# A minibinder against the RNA methyltransferase RsmD

The starting design is a 91-residue minibinder that lays its third helix across strands and a neighbouring helix of RsmD, a cyanobacterial 16S rRNA (guanine(966)-N(2))-methyltransferase. All structures and outcomes here are model predictions, and experiments might show something different.

Target sequence: MIRLTGGSFRGRKIGCPKGKAVRPTTAFVRESLFSILGSGIKGCHWLDVFAGCGIVGFEALSRGAAHVVAIEKAPAHAKLIEQNREALGIAPSQHQTLIMSADDWLAQAAKPGRWQGAPFDVIWLDPPFAMDDISDWIATCLSLPHLLNPEGGVVIWEHRDQAPTMANSQAEACMFDRRHYSTASVSWFRQTP

Starting design: MSRKRKLRVVLDRDKDLMTVIGDPKKLKKVAKKLGAKATPDGDSLKVEGPIEEVQLVEFEDPDVNFAIQTAFLLLNPNADKVSKVEIEIEL

The binder's Phe66 sits among the target's Met100, Trp105, Gln108, Ala109, Arg114 and Trp115. Nearby, binder Asn65 and Gln69 hydrogen-bond to the backbone of target Ile99, and binder Asp63 forms a salt bridge with target Arg114. Every mutation is made in the binder and judged against the baseline, the best design so far.

## The central helix

In the model, does Thr70 to Val tighten or loosen the complex?

Prediction: Neither; it holds about as well. Threonine only grazes target Arg114, while valine, with a methyl in place of the hydroxyl, rests against target Trp115. The new nonpolar contact seems too small to matter, and Thr70 stays.

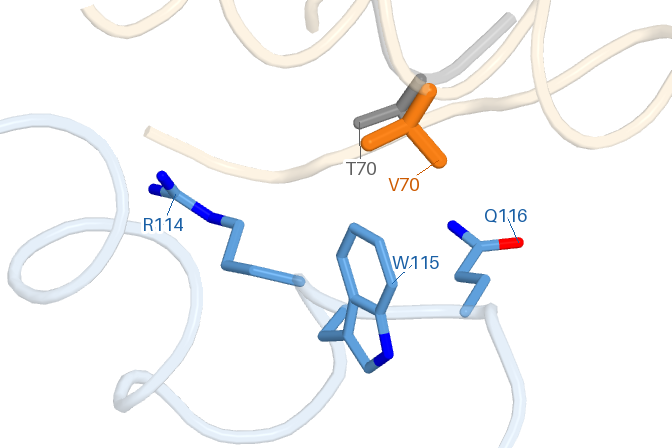
Thr70 to Val near target Arg114, Trp115 and Gln116, with the old side chain gray, the new one orange and target residues blue. Only one of the repeated predictions is pictured each time, with dashes for its possible hydrogen bonds; the text counts only contacts that most of the models share.

Is Leu73 to Arg expected to improve binding, or is it a liability?

Prediction: It is neutral. Arginine's long stem keeps leucine's contacts with target Gln96 and Trp115, and the residue adds hydrogen bonds to Gln96 and the backbone of Gln116. Other contacts come and go, with binder Phe72 losing its backbone bond to target Gln96. Gains and losses may cancel, and Leu73 remains.

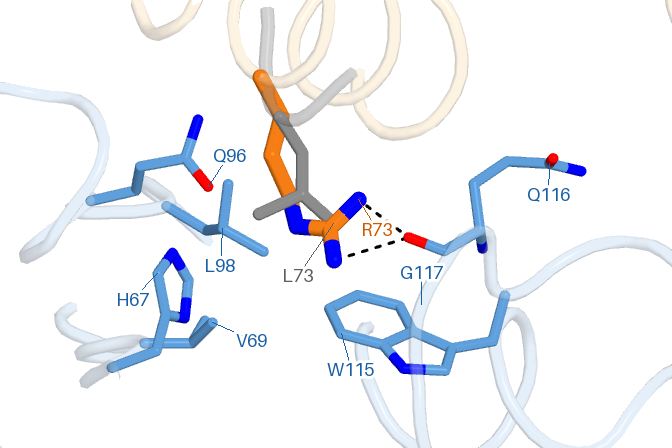
Leu73 to Arg beside target Gln96, Trp115 and Gln116.

Is the Gln69 to Arg design predicted to bind less well than the baseline?

Prediction: Yes, far less well. Glutamine lies against target Leu98 and bonds to the Ile99 backbone, but with arginine the model cannot place the binder reliably. A longer, charged side chain probably fits poorly against this largely nonpolar stretch. The mutation is dropped.

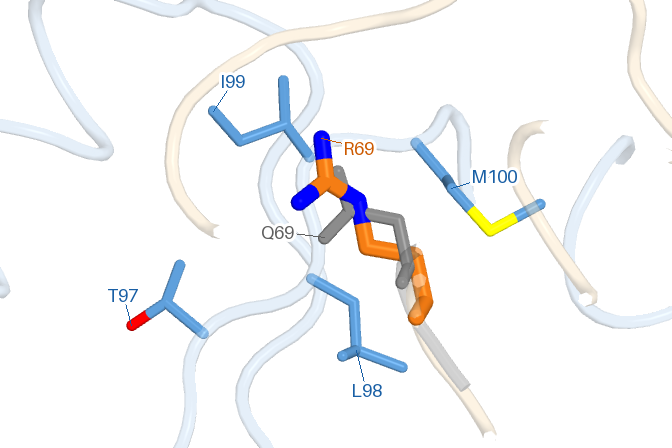
Gln69 to Arg beside target Leu98, Ile99 and Met100.

Assume Leu73 to Gln and Glu90 to Leu are introduced together. Is binding predicted to drop?

Prediction: Yes, it drops. Gln73 still touches target Gln96 and Trp115 and adds a hydrogen bond to Gln96, while Leu90 keeps the backbone bond to target Arg114. Binder Asn76 loses contact with target Pro92. These small changes do not clearly explain the decline or single out either mutation, and neither is kept.

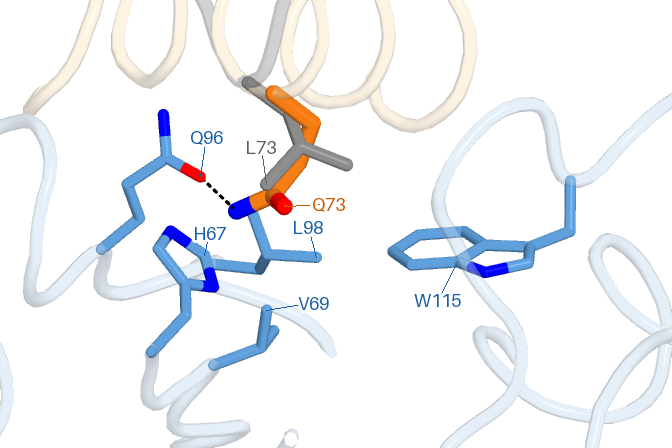
Leu73 to Gln near target Gln96, Leu98 and Trp115.

Do Asn65 to Leu and Phe66 to His tighten or loosen the modelled complex?

Prediction: They loosen it greatly, leaving no dependable pose. Leucine cannot make asparagine's side-chain hydrogen bond to the backbone of target Ile99, and histidine is smaller and more polar than the phenylalanine it replaces. Either could be responsible, and both are discarded.

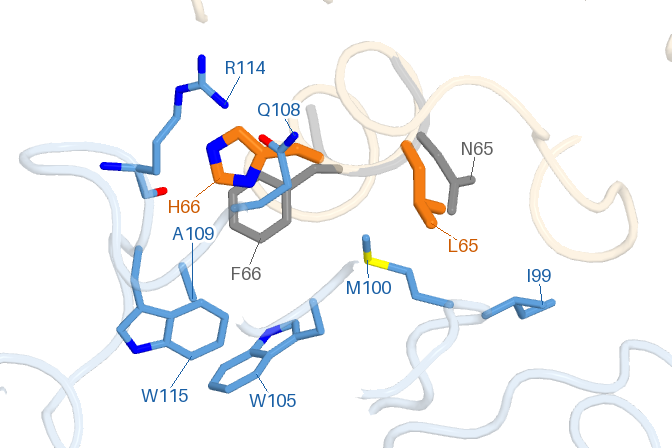
Phe66 to His and Asn65 to Leu near target Ile99, Met100 and Trp105, with the variant laid onto the earlier pose.

Do Asp63 to Leu and Phe66 to Val improve computed binding, or are they a liability?

Prediction: They are a severe liability, and the binder's placement becomes uncertain. Leucine cannot reproduce aspartate's hydrogen bond to target Gln108 or its salt bridge with Arg114. Valine is nonpolar but probably too short to fill the space the ring occupied. The two effects cannot be separated here, and the baseline stands.

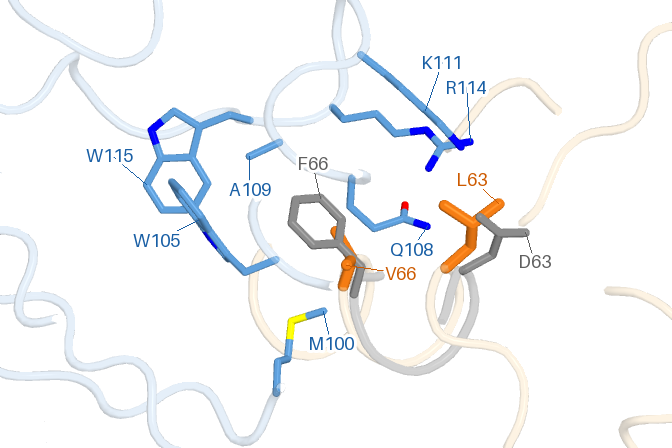
Phe66 to Val and Asp63 to Leu near target Trp105, Gln108 and Arg114, with the variant laid onto the earlier pose.

## The loop and helix around target Ile99 and Met100

Does the Glu58 to Lys design bind less well than the baseline in the model?

Prediction: No, it binds better. Both side chains lean on target Ile99 from a binder loop, and the only other change is that binder Asn76 leaves target Pro92. The contacts do not explain the gain, though reversing the charge could have a longer-range electrostatic effect. Lys58 joins the baseline.

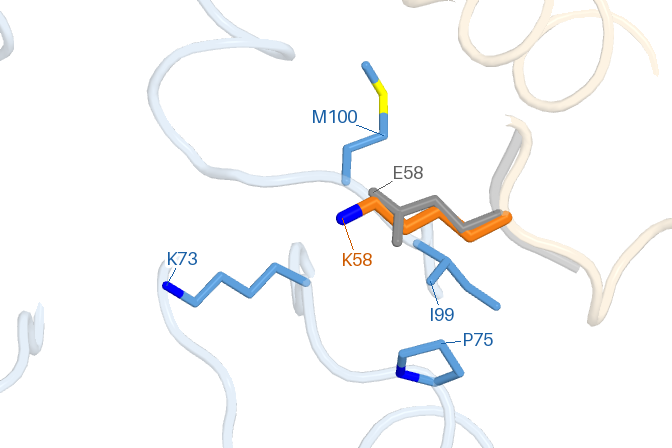
Glu58 to Lys near target Lys73, Pro75 and Ile99.

Suppose Phe66 to Glu is introduced. Is binding expected to fall?

Prediction: Yes, steeply, and no reliable pose emerges. The baseline's ring contacts target Met100, Gln108, Ala109, Arg114 and Trp115. Glutamate removes that broad nonpolar surface and brings a charge that is probably costly to bury, even with Arg114 nearby. Phe66 stays.

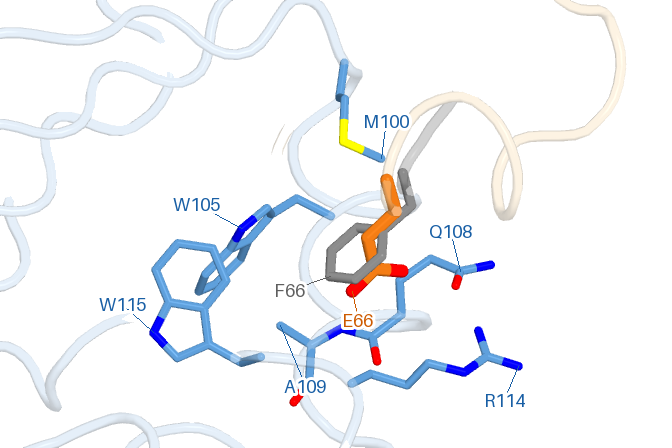
Phe66 to Glu among target Met100, Trp105, Arg114 and Trp115, with the variant laid onto the earlier pose.

In the model, do Phe66 to Val and Ile89 to Met tighten or loosen the complex?

Prediction: They loosen it greatly. The binder shifts, so that Val66 reaches only target Asp104 and Gln108, and Met89 brushes Gln108 where isoleucine lay against Arg114. Binder Asp63 loses both polar links, and new contacts, such as binder Gln55 bonding to the backbone of target Thr97, do not compensate. Losing the ring is the likely cause, although Met89 may contribute. Neither is kept.

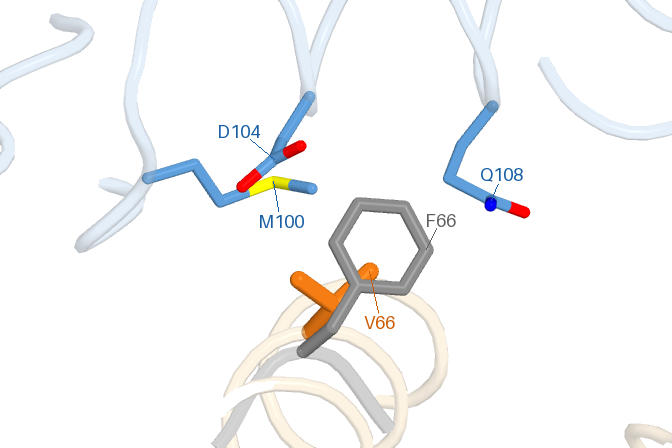
Phe66 to Val near target Met100, Asp104 and Gln108, with the old binder laid onto the new pose.

## The terminal strand and outlying positions

Are Ser83 to Lys and Glu90 to Asp predicted to help binding or hinder it?

Prediction: Neither; they are neutral. Loop position 83 has no lasting contact with the target in either form. Position 90 bonds to target Arg114 through its own backbone, which a shorter side chain leaves intact. The baseline is unchanged.

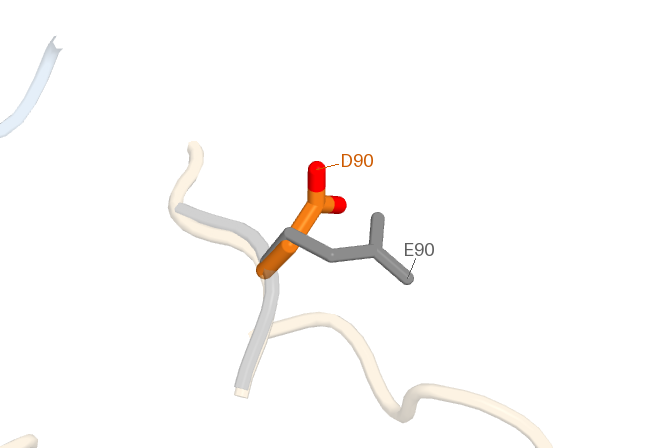
Glu90 to Asp, with no target residue close enough to be drawn.

Is the design with Glu52 to Lys and Ile89 to Leu expected to bind less well than the baseline?

Prediction: No, about as well. Position 52, in the second helix, makes no steady target contact, and leucine rests on target Arg114 as its isomer isoleucine did. Binder Asn76 regains target Pro92 without evident benefit. Neither mutation carries forward.

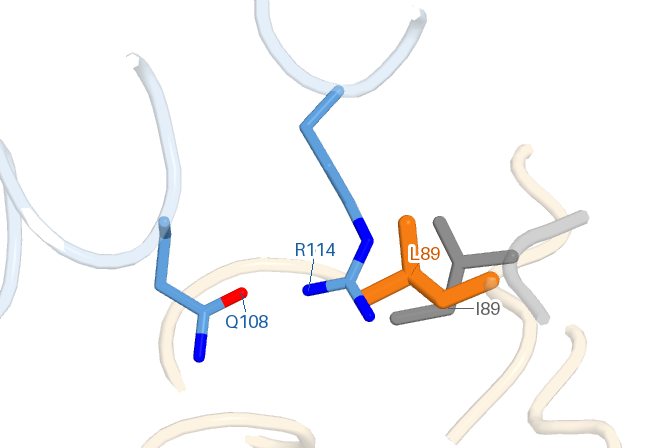
Ile89 to Leu near target Gln108 and Arg114.

## The third helix from end to end

Assume Pro77 to Val is introduced. Is binding predicted to drop?

Prediction: No, it rises. Proline touches target Ser93 and Gln96, whereas valine meets His67. Binder Leu73 gains target Val69 and Leu98, and binder Leu56 reaches target Glu82, although binder Phe72 and Leu73 lose backbone bonds to target Gln96. Removing the rigid proline may let the helix end settle into better nonpolar packing. Val77 joins Lys58 in the baseline.

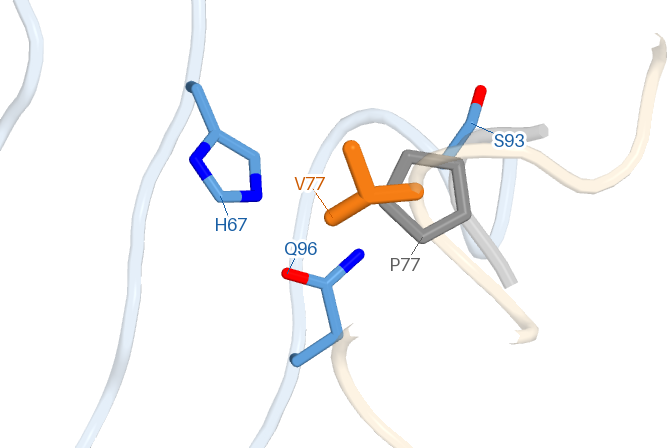
Pro77 to Val near target His67, Ser93 and Gln96.

Does Phe66 to Asp tighten or loosen the computed complex?

Prediction: It loosens it drastically, with no trustworthy pose. Short, charged aspartate is a poor substitute for a ring enclosed by target Met100, Trp105, Ala109 and Trp115. Together with the glutamate result, this suggests the site needs nonpolar bulk. Phe66 remains.

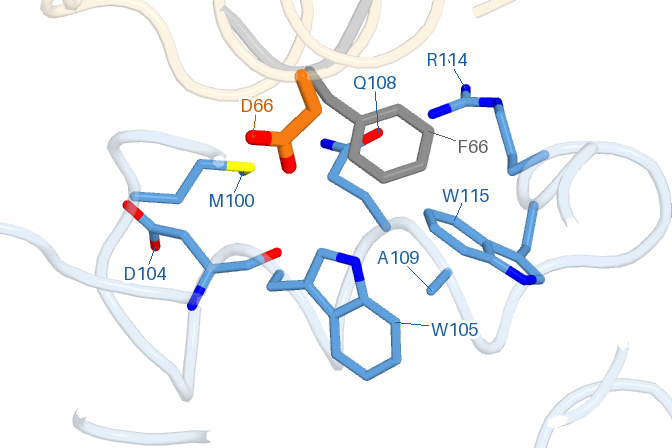
Phe66 to Asp among target Met100, Trp105 and Trp115, with the variant laid onto the earlier pose.

Do Pro62 to His and Asp63 to Ser improve modelled binding, or are they a liability?

Prediction: They are neutral. Histidine contacts and hydrogen-bonds to target Asp104, which proline only skimmed. Serine keeps the bond to target Gln108 but gives up the Arg114 salt bridge. Elsewhere, binder Lys58 bonds to the backbone of target Lys73, and binder Leu56 leaves target Ile99. The changes may offset each other, or each may matter little. The pair is not adopted.

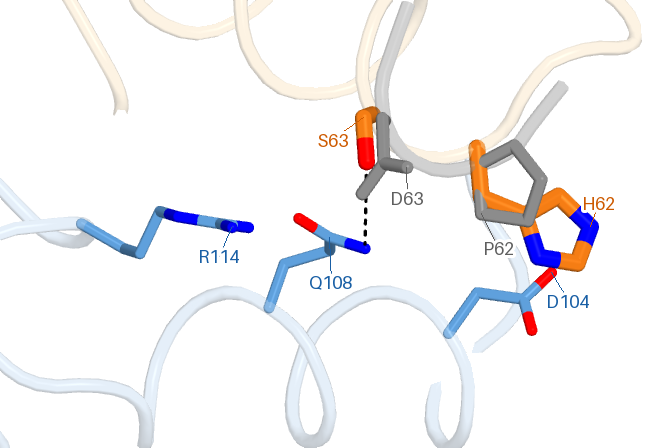
Asp63 to Ser and Pro62 to His near target Asp104, Gln108 and Arg114.

Is the Asp63 to Ile design predicted to bind less well than the baseline?

Prediction: No, about as well. Isoleucine hardly reaches target Gln108 and forms neither of aspartate's polar links, while binder Pro62 settles against target Asp104. The salt bridge therefore looks dispensable, which points toward Val66 as the main problem in the earlier pairing with Leu63. Asp63 stays.

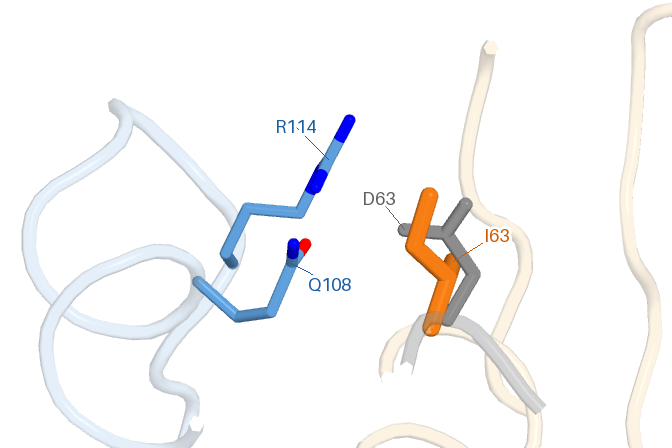
Asp63 to Ile near target Gln108 and Arg114.

Suppose Thr39 to Ser and Gln69 to His are introduced. Is binding expected to fall?

Prediction: No, it rises. Position 39, on a binder strand, makes no steady target contact before or after. His69 gives up glutamine's hydrogen bond to the backbone of target Ile99 but extends its packing from Leu98 and Ile99 to Met100. Binder Leu56 loses contact with target Ile99. A compact, largely uncharged ring may suit this surface where arginine did not, but the two mutations are not tested apart. Both are kept.

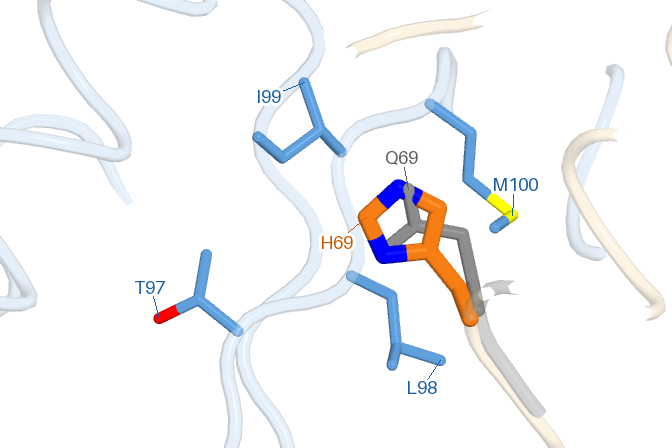
Gln69 to His beside target Leu98, Ile99 and Met100.

## What the target wants from a binder

The best design overall carries Ser39, Lys58, His69 and Val77. It is predicted to bind far better than the start, with a confidently modelled interface.

Final design: MSRKRKLRVVLDRDKDLMTVIGDPKKLKKVAKKLGAKASPDGDSLKVEGPIEEVQLVKFEDPDVNFAIHTAFLLLNVNADKVSKVEIEIEL

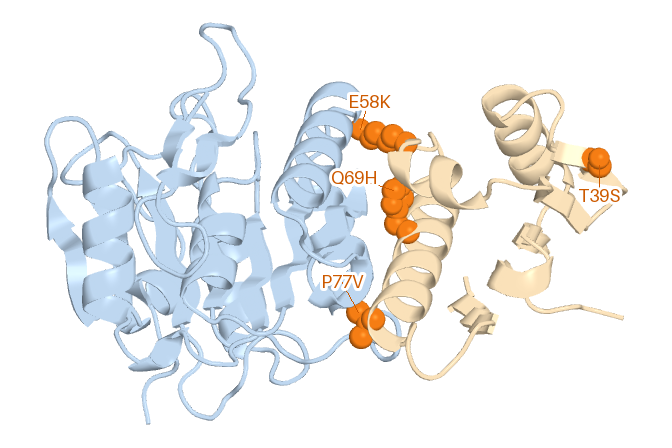
The final complex, with the target pale blue, the binder pale orange and side chains that differ from the start as orange spheres.

The predictions favor a large nonpolar ring at binder position 66, where phenylalanine fills the site around target Met100, Trp105 and Trp115. They also favor histidine at 69, tested only alongside Ser39, valine over proline at 77, and lysine over glutamate at 58. Leu73 spans target Val69, Gln96, Leu98 and Trp115 in the final design, though arginine did about as well in the starting one. Binder Asn65 keeps its bond to the backbone of target Ile99, but its importance is never isolated.

Binder positions 63, 70, 89 and 90 tolerate some substitution, and added hydrogen bonds do not reliably improve computed binding. Above all, the predictions favor avoiding small, polar or acidic residues at 66 and arginine at 69.